A binder at this site must suit a chemically mixed surface, where helices and loops set acidic and basic side chains among small nonpolar ones. Burying a charge costs hydration, so covering such a surface means finding partners for its polar groups as well as fitting its shape. The target is a glutamate synthase central-N domain-containing protein from Rhabditida, possibly just one domain of it.

Target sequence: MMLSYLQVLKRTTYKGWRTKVIDIVYPTQHDSKGLVPALDRICSEACAAALDGYQVIVLSDRRVCRQLVAISPLLALGAVHQCLLKQQLRMKVAFSMIIYG

Starting antibody Fv: VH: DVQLQESGPSLVKPSQTLSLTCSVTGDSISRGYWSWIRKFPGNRLEYMGYVYYDEDRYYNPSLKSRISITRDTSKNQYYLDLNSVTTEDTATYYCANGDLDYWGQGTLVTVSA VL: DIVLTQSPATLSVTPGNSVSLSCRASQSVLIDLHWYQQKSHESPRLLIKYAKYLESGIPSRFSGSGSGTDFTLSINSVETEDFGMYFCQQNFRGRVTFGGGTKLEIK

A model of the two together, with the target as the first chain:
Amino acid sequence: MMLSYLQVLKRTTYKGWRTKVIDIVYPTQHDSKGLVPALDRICSEACAAALDGYQVIVLSDRRVCRQLVAISPLLALGAVHQCLLKQQLRMKVAFSMIIYG
Amino acid sequence: DVQLQESGPSLVKPSQTLSLTCSVTGDSISRGYWSWIRKFPGNRLEYMGYVYYDEDRYYNPSLKSRISITRDTSKNQYYLDLNSVTTEDTATYYCANGDLDYWGQGTLVTVSA
Amino acid sequence: DIVLTQSPATLSVTPGNSVSLSCRASQSVLIDLHWYQQKSHESPRLLIKYAKYLESGIPSRFSGSGSGTDFTLSINSVETEDFGMYFCQQNFRGRVTFGGGTKLEIK
Repeated sequence: MMLSYLQVLKRTTYKGWRTKVIDIVYPTQHDSKGLVPALDRICSEACAAALDGYQVIVLSDRRVCRQLVAISPLLALGAVHQCLLKQQLRMKVAFSMIIYG
Repeated sequence: DVQLQESGPSLVKPSQTLSLTCSVTGDSISRGYWSWIRKFPGNRLEYMGYVYYDEDRYYNPSLKSRISITRDTSKNQYYLDLNSVTTEDTATYYCANGDLDYWGQGTLVTVSA
Repeated sequence: DIVLTQSPATLSVTPGNSVSLSCRASQSVLIDLHWYQQKSHESPRLLIKYAKYLESGIPSRFSGSGSGTDFTLSINSVETEDFGMYFCQQNFRGRVTFGGGTKLEIK
């Protein structure tokens, strides 16, 4: 049910509202060395989305598989929040999450 | 291990359509982004565009209405069509995944009368 | 579009010496700047992602630094296998562009 709602949200245009989905996964083969680069990527994508006029950022671990491991959603949210604050972009976007357990 | 391989003609006449195929193994093209890049004589690289799994597409504005990137997930292949080619489209064409960390070997396409 | 300007266009070096290659962006790309090597008759090879993260299998003599508009690829103690073309590439806001390249050649 949560996935269906967020999928509809992702596809729906509402009065110019735009949603950017950012995958919070990285290659399993990178092990512990993959986390910090993935956080930097996610933050860069979030800043780009804010600059491109997206109003909602969805952090998604839906692409988790054998080759892709998920970042803690709380850690990813905290990192993106801080990055957007540093770039003075935080007020431009709202967050939502797609989390698989 | 992801592998990409370009195939198609090596010679195309001006005004015709250049059509290339990228065959992908080791990953499914039903996920992620799939790109075309070309390298001109003189070593200039140009990103041509991508196709995304949910039918979203990006095309380089310099190629505008001439370019089409499509896919066939049942064959795990995606395609480049470049219409109305001129000799200035002579280049080595590469397919690559969205992160640009896996590239095909490249195929030289010469546009000549 | 974001223009990436690489300098110098050609860099001649004796093996064993160290070099730095420059890439400057026309506007900030934050850290969304990546480095590739391309040897003759080969496909581009990713060296560094997000300005400073070395790809698996790339020798540790390669390193990257910078953010925003100014980026540097450094090669400590150049080996004969390192000669070839080097390209920077940005993907900020989804509009991929490449630099014009730096040719690294034997002095």

Binder residues are marked heavy or light and numbered sequentially along each chain; unmarked residues belong to the target. All structures and binding outcomes here are computed, not measured.

## Candidate 1

Light Y50→F with light R93→I comes out behind the starting design in the prediction. The substitutions remove a hydroxyl from CDR-L2 and a positive charge from CDR-L3. Neither design docks reliably, so contacts cannot explain the loss.

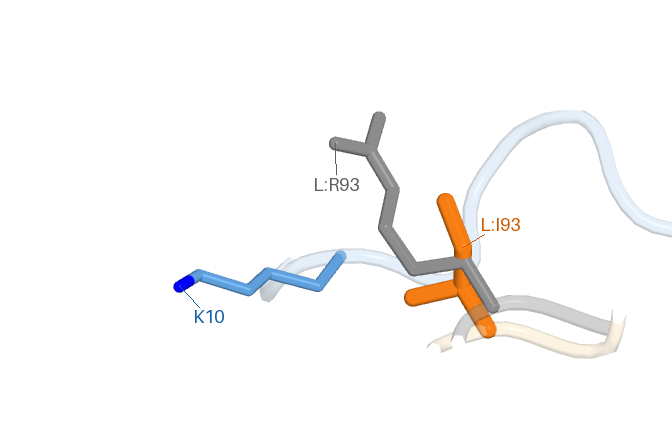
Light R93→I near target K10, with the old binder laid onto the new pose; the old side chain is gray, the new one orange and target residues blue. Here and below, any dashes link polar atoms that lie close in one sampled model; only those that persist from model to model count as bonds in the text.

## Candidate 2

Light I31→Y is predicted to be tolerated, with no real gain. A larger, aromatic side chain in CDR-L1 leaves the placement uncertain, and the starting design remains the current lead.

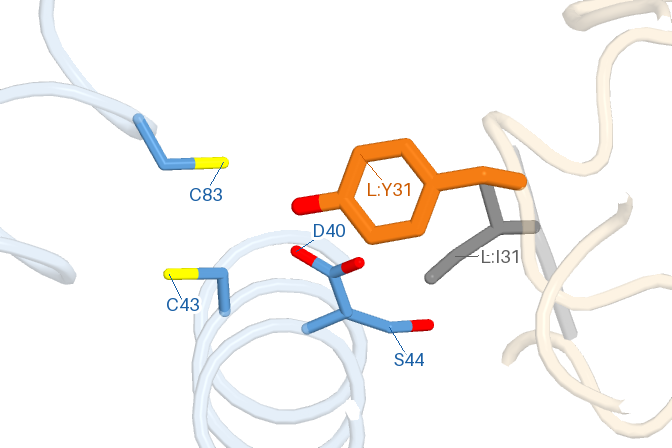
Light I31→Y with target D40, C43, S44 and C83.

## Candidate 3

Heavy R57→T is predicted to be damaging. CDR-H2 trades a long, charged side chain for a short, neutral one, but without a dependable pose the cause is unclear.

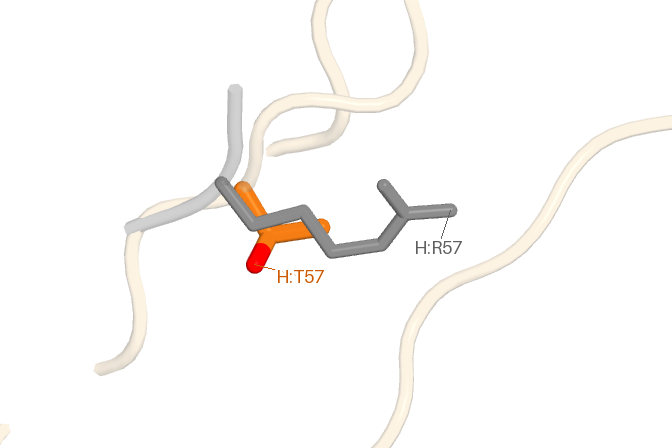
Heavy R57→T, with the old binder laid onto the new pose and no target residue close enough to draw.

## Candidate 4

With heavy Y53→V, the prediction is about level. Replacing this CDR-H2 ring with a small branched group leaves the docking unresolved, so the result says little about the position's role in a settled interface.

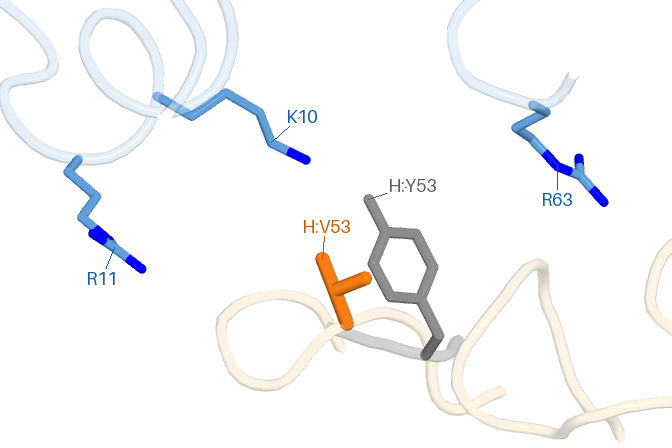
Heavy Y53→V with target K10, R11 and R63.

## Candidate 5

Light R95→P comes out far ahead in the prediction and becomes the current lead. The complex now has a credible pose, although the proline makes no consistent contact with the target. Proline restricts the backbone and may hold CDR-L3 in a useful shape; removing the charge could also help.

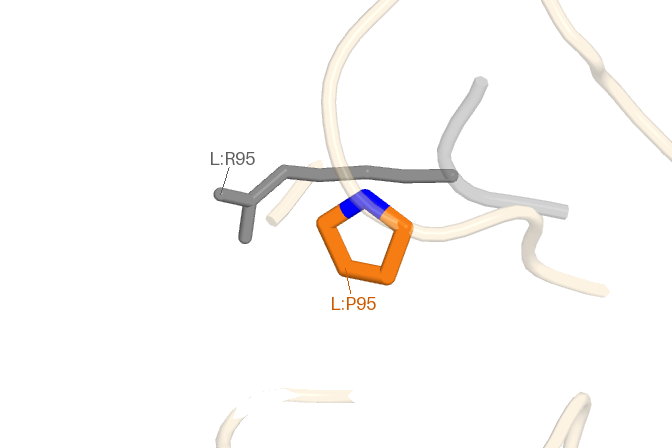
Light R95→P, with no target residue close enough to draw.

## Candidate 6

Together, heavy G32→L and light F92→L are predicted to be severely damaging. In the current lead, heavy G32 in CDR-H1 grazes R63, while light F92 in CDR-L3 rests on C47, A48 and L51. The candidate loses its reliable pose. Leucine may cover that nonpolar patch less well than a ring, or may crowd the place glycine occupied.

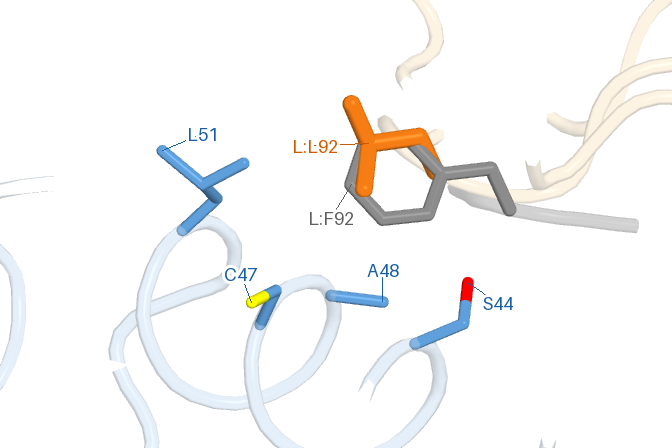
Light F92→L with target S44, C47, A48 and L51.

## Candidate 7

Heavy R31→L with heavy Y52→D is predicted to be advantageous, and both are carried forward. Heavy R31 had no lasting contact, whereas leucine brushes R63 and C65. Heavy Y52 only skimmed D23, whereas aspartate forms a salt bridge with K10.

Elsewhere in CDR-H2, heavy Y53 gains a hydrogen bond to D23, and heavy D54 settles against Q7 and pairs with K10. A less positive binder surface plausibly suits this largely basic region, though the credit cannot be divided between the substitutions.

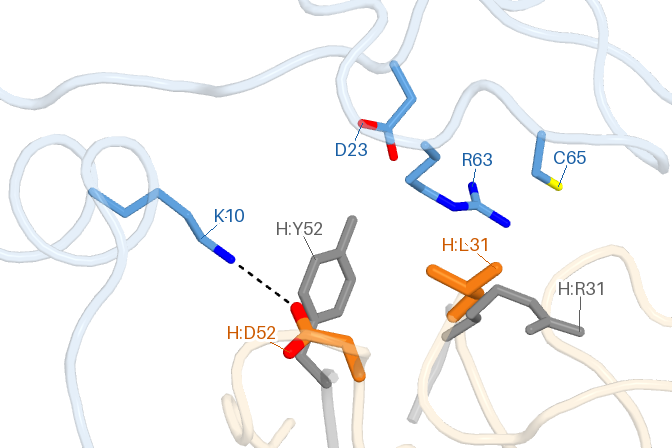
Heavy R31→L and heavy Y52→D with target K10, D23, R63 and C65.

## Candidate 8

Combining heavy Y33→K and light I31→S puts this candidate ahead in the prediction, making it the current lead. Heavy Y33 lightly touched D23 and light I31 lay against D40, but neither replacement keeps a regular contact. Instead, heavy L31 gains packing with Q67 and light Y50 with D40, while the bridge from heavy D52 to K10 disappears. The benefit may be indirect, with neighbouring residues finding room to seat better.

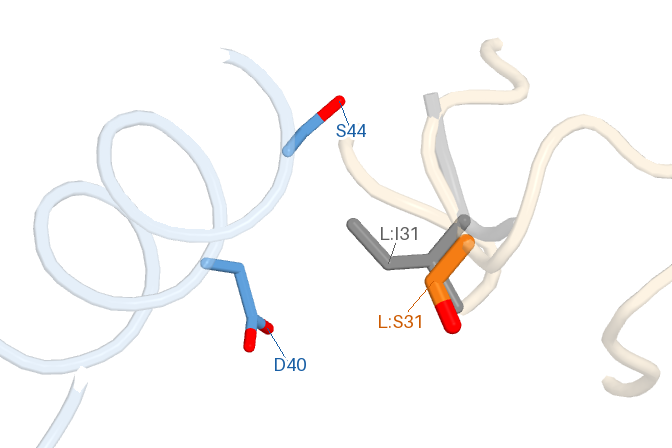
Light I31→S with target D40 and S44.

## Candidate 9

Heavy L31→I and heavy Y53→E are predicted to be tolerated, leaving the current lead in place. Leucine's packing on C65 and Q67 gives way to isoleucine's glancing contacts with R63, C65 and L68. Tyrosine hydrogen-bonded to D23 and leaned on R63; glutamate bridges to R62 and R63 but brings a like charge close to D23. Heavy D52 also regains K10. Repulsion and looser packing may cancel the added attraction.

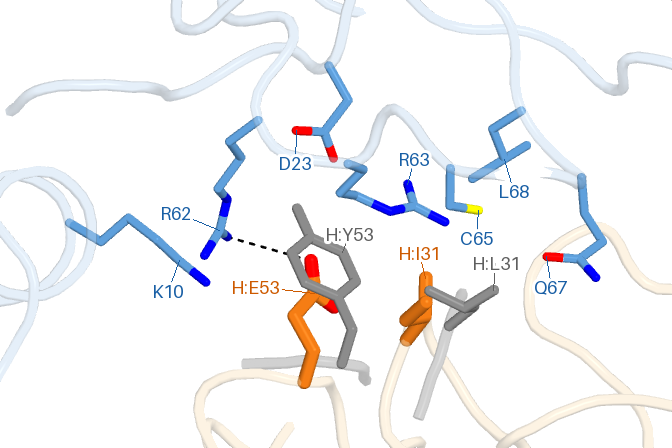
Heavy Y53→E and heavy L31→I with target K10, D23, R62, R63, C65, Q67 and L68.

## Candidate 10

Light L30→T falls behind in the prediction. Leucine reaches from CDR-L1 to C47 and Q87, while threonine makes only a marginal contact with S44. As the sole substitution, it suggests that this spot needs a nonpolar side chain with enough reach.

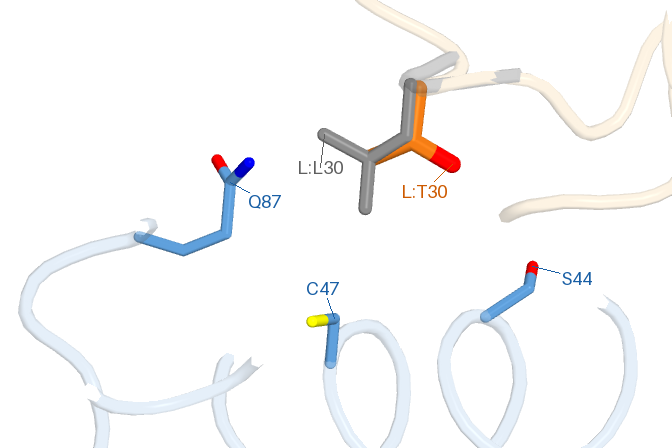
Light L30→T with target S44, C47 and Q87.

## Candidate 11

Heavy D27→N with heavy Y102→W makes little difference to the prediction and is not kept. Heavy position 27 engages the target in neither form. In CDR-H3, tyrosine's hydrogen bond to Q29 becomes packing by tryptophan, apparently an even exchange.

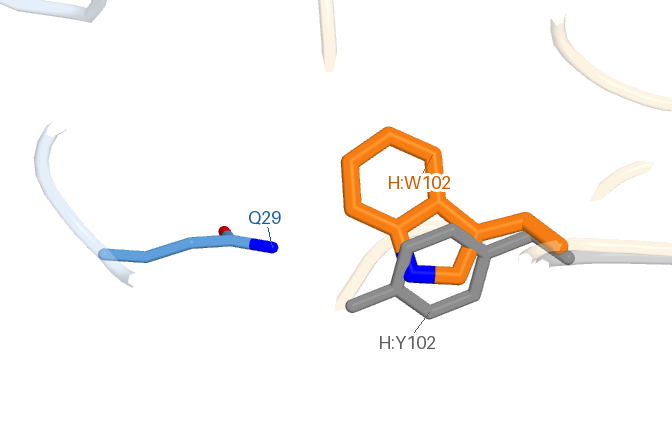
Heavy Y102→W with target Q29.

## Candidate 12

Heavy D56→N and light F92→Y come out far behind in the prediction. Heavy D56 had salt bridges with K10 and R11, and light F92 covered S44, C47, A48 and L51. The candidate no longer docks convincingly. Asparagine removes the charge complementing the basic pair, and tyrosine adds a hydroxyl at a mostly nonpolar patch. Either could be responsible.

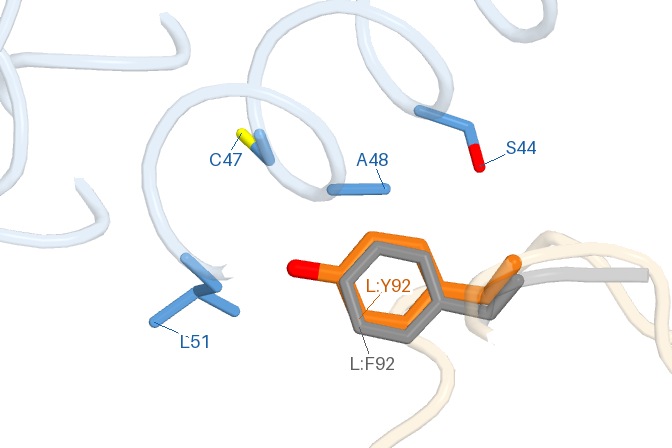
Light F92→Y, with the variant laid onto the earlier design's pose, beside target S44, C47, A48 and L51.

## Candidate 13

The pairing of heavy L31→Y and light Y50→S is predicted to be highly damaging. Heavy position 31 exchanges its fit against C65 and Q67 for a faint touch on R63. Light Y50 lay across D40 and R41, and serine holds neither.

Heavy Y53 also loses its bond to D23, light L30 its packing on Q87, and light D32 its packing on S44. The interface seems to loosen across both chains, even though heavy D52 bridges to K10 again.

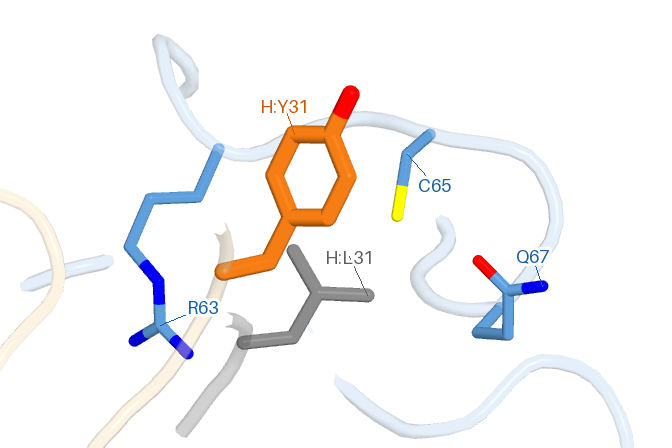
Heavy L31→Y with target R63, C65 and Q67.

## Candidate 14

Light L30→H with light Y53→K drops far behind in the prediction. Light L30 fitted against C47 and Q87, while light Y53 in CDR-L2 covered V36 and P37 and hydrogen-bonded to D40. No trustworthy pose remains. Lysine could in principle pair with D40, but both substitutions put more polar groups where nonpolar packing probably matters.

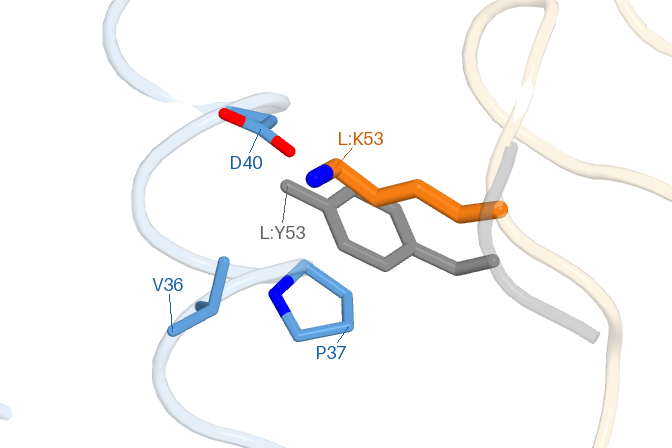
Light Y53→K with target V36, P37 and D40.

## Candidate 15

For heavy D54→T with light Y50→F, the predicted effect is damaging. Aspartate packed and hydrogen-bonded with Q7, bridged to K10 and made a backbone hydrogen bond with R11. Threonine keeps the Q7 packing and bonds there through backbone, but offers K10 only a hydrogen bond and loses R11. Phenylalanine preserves the packing on D40 and R41.

Heavy Y53 picks up L6, while heavy L31 loses Q67 and light L30 loses Q87. The missing charge is a plausible cause, although light Y50→F appears in both this candidate and candidate 1 and is never tested alone.

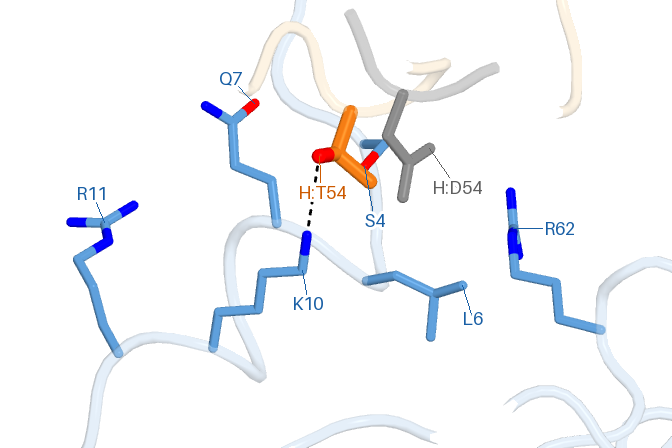
Heavy D54→T with target S4, L6, Q7, K10, R11 and R62.

## Candidate 16

Heavy D27→R with heavy Y102→E is predicted to be tolerated but brings no improvement. Heavy position 27 still has no stable contact, glutamate gives up the bond to Q29, and heavy D52 recovers its bridge to K10. Both substituted positions appear peripheral.

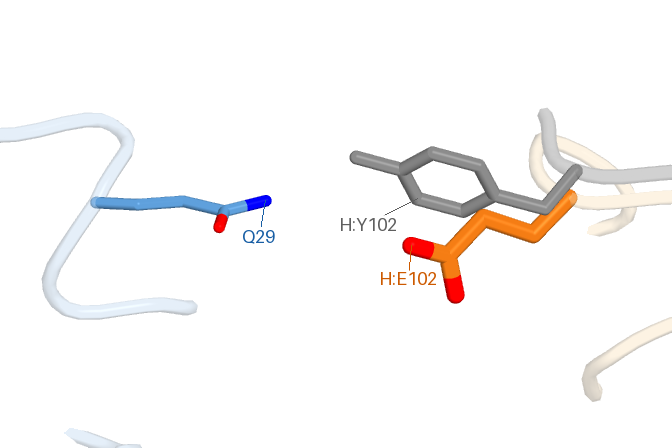
Heavy Y102→E with target Q29.

## What the predictions favor

Candidate 8 is the best design overall, far ahead of the start and with a confidently predicted interface. It carries light R95→P and I31→S, and heavy R31→L, Y52→D and Y33→K.

Final sequence: VH: DVQLQESGPSLVKPSQTLSLTCSVTGDSISLGKWSWIRKFPGNRLEYMGYVDYDEDRYYNPSLKSRISITRDTSKNQYYLDLNSVTTEDTATYYCANGDLDYWGQGTLVTVSA VL: DIVLTQSPATLSVTPGNSVSLSCRASQSVLSDLHWYQQKSHESPRLLIKYAKYLESGIPSRFSGSGSGTDFTLSINSVETEDFGMYFCQQNFRGPVTFGGGTKLEIK

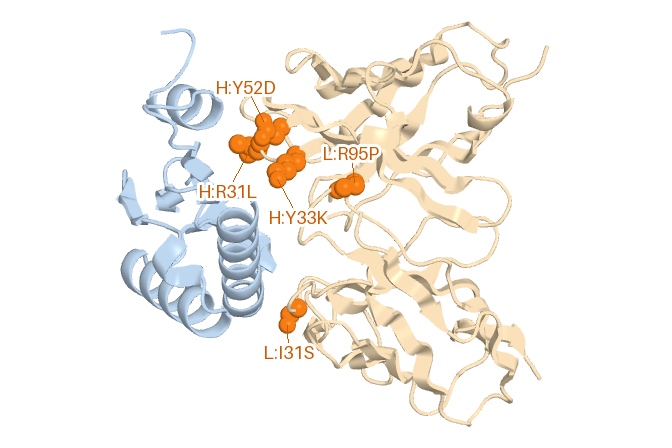
The whole final complex, with the target pale blue, the binder pale orange and side chains that differ from the start as orange spheres.

On the heavy chain, the predictions favor acidic side chains at positions 54 and 56, facing K10 and R11. Heavy L31 supplies nonpolar contact with C65 and Q67, and heavy Y53 bonds to D23, though glutamate is tolerated there alongside heavy I31. Heavy positions 27 and 102 accept varied chemistry.

On the light chain, they favor proline at 95, leucine at 30 and phenylalanine at 92, the last two meeting the helix around C47. Tyrosines at light 50 and 53 cover the stretch from V36 to R41. Light D32 bonds to S44, light K49 rests on P37, and light R93 lies along A48 and L51 while bridging to D52, although none of these is tested alone.

The predictions argue against neutralizing the acidic pair, shrinking the light-chain packing residues or making them more polar, with the caveat that most of this evidence comes from paired substitutions. Extra salt bridges bring no assured gain, particularly when they come with a like charge nearby or with lost packing.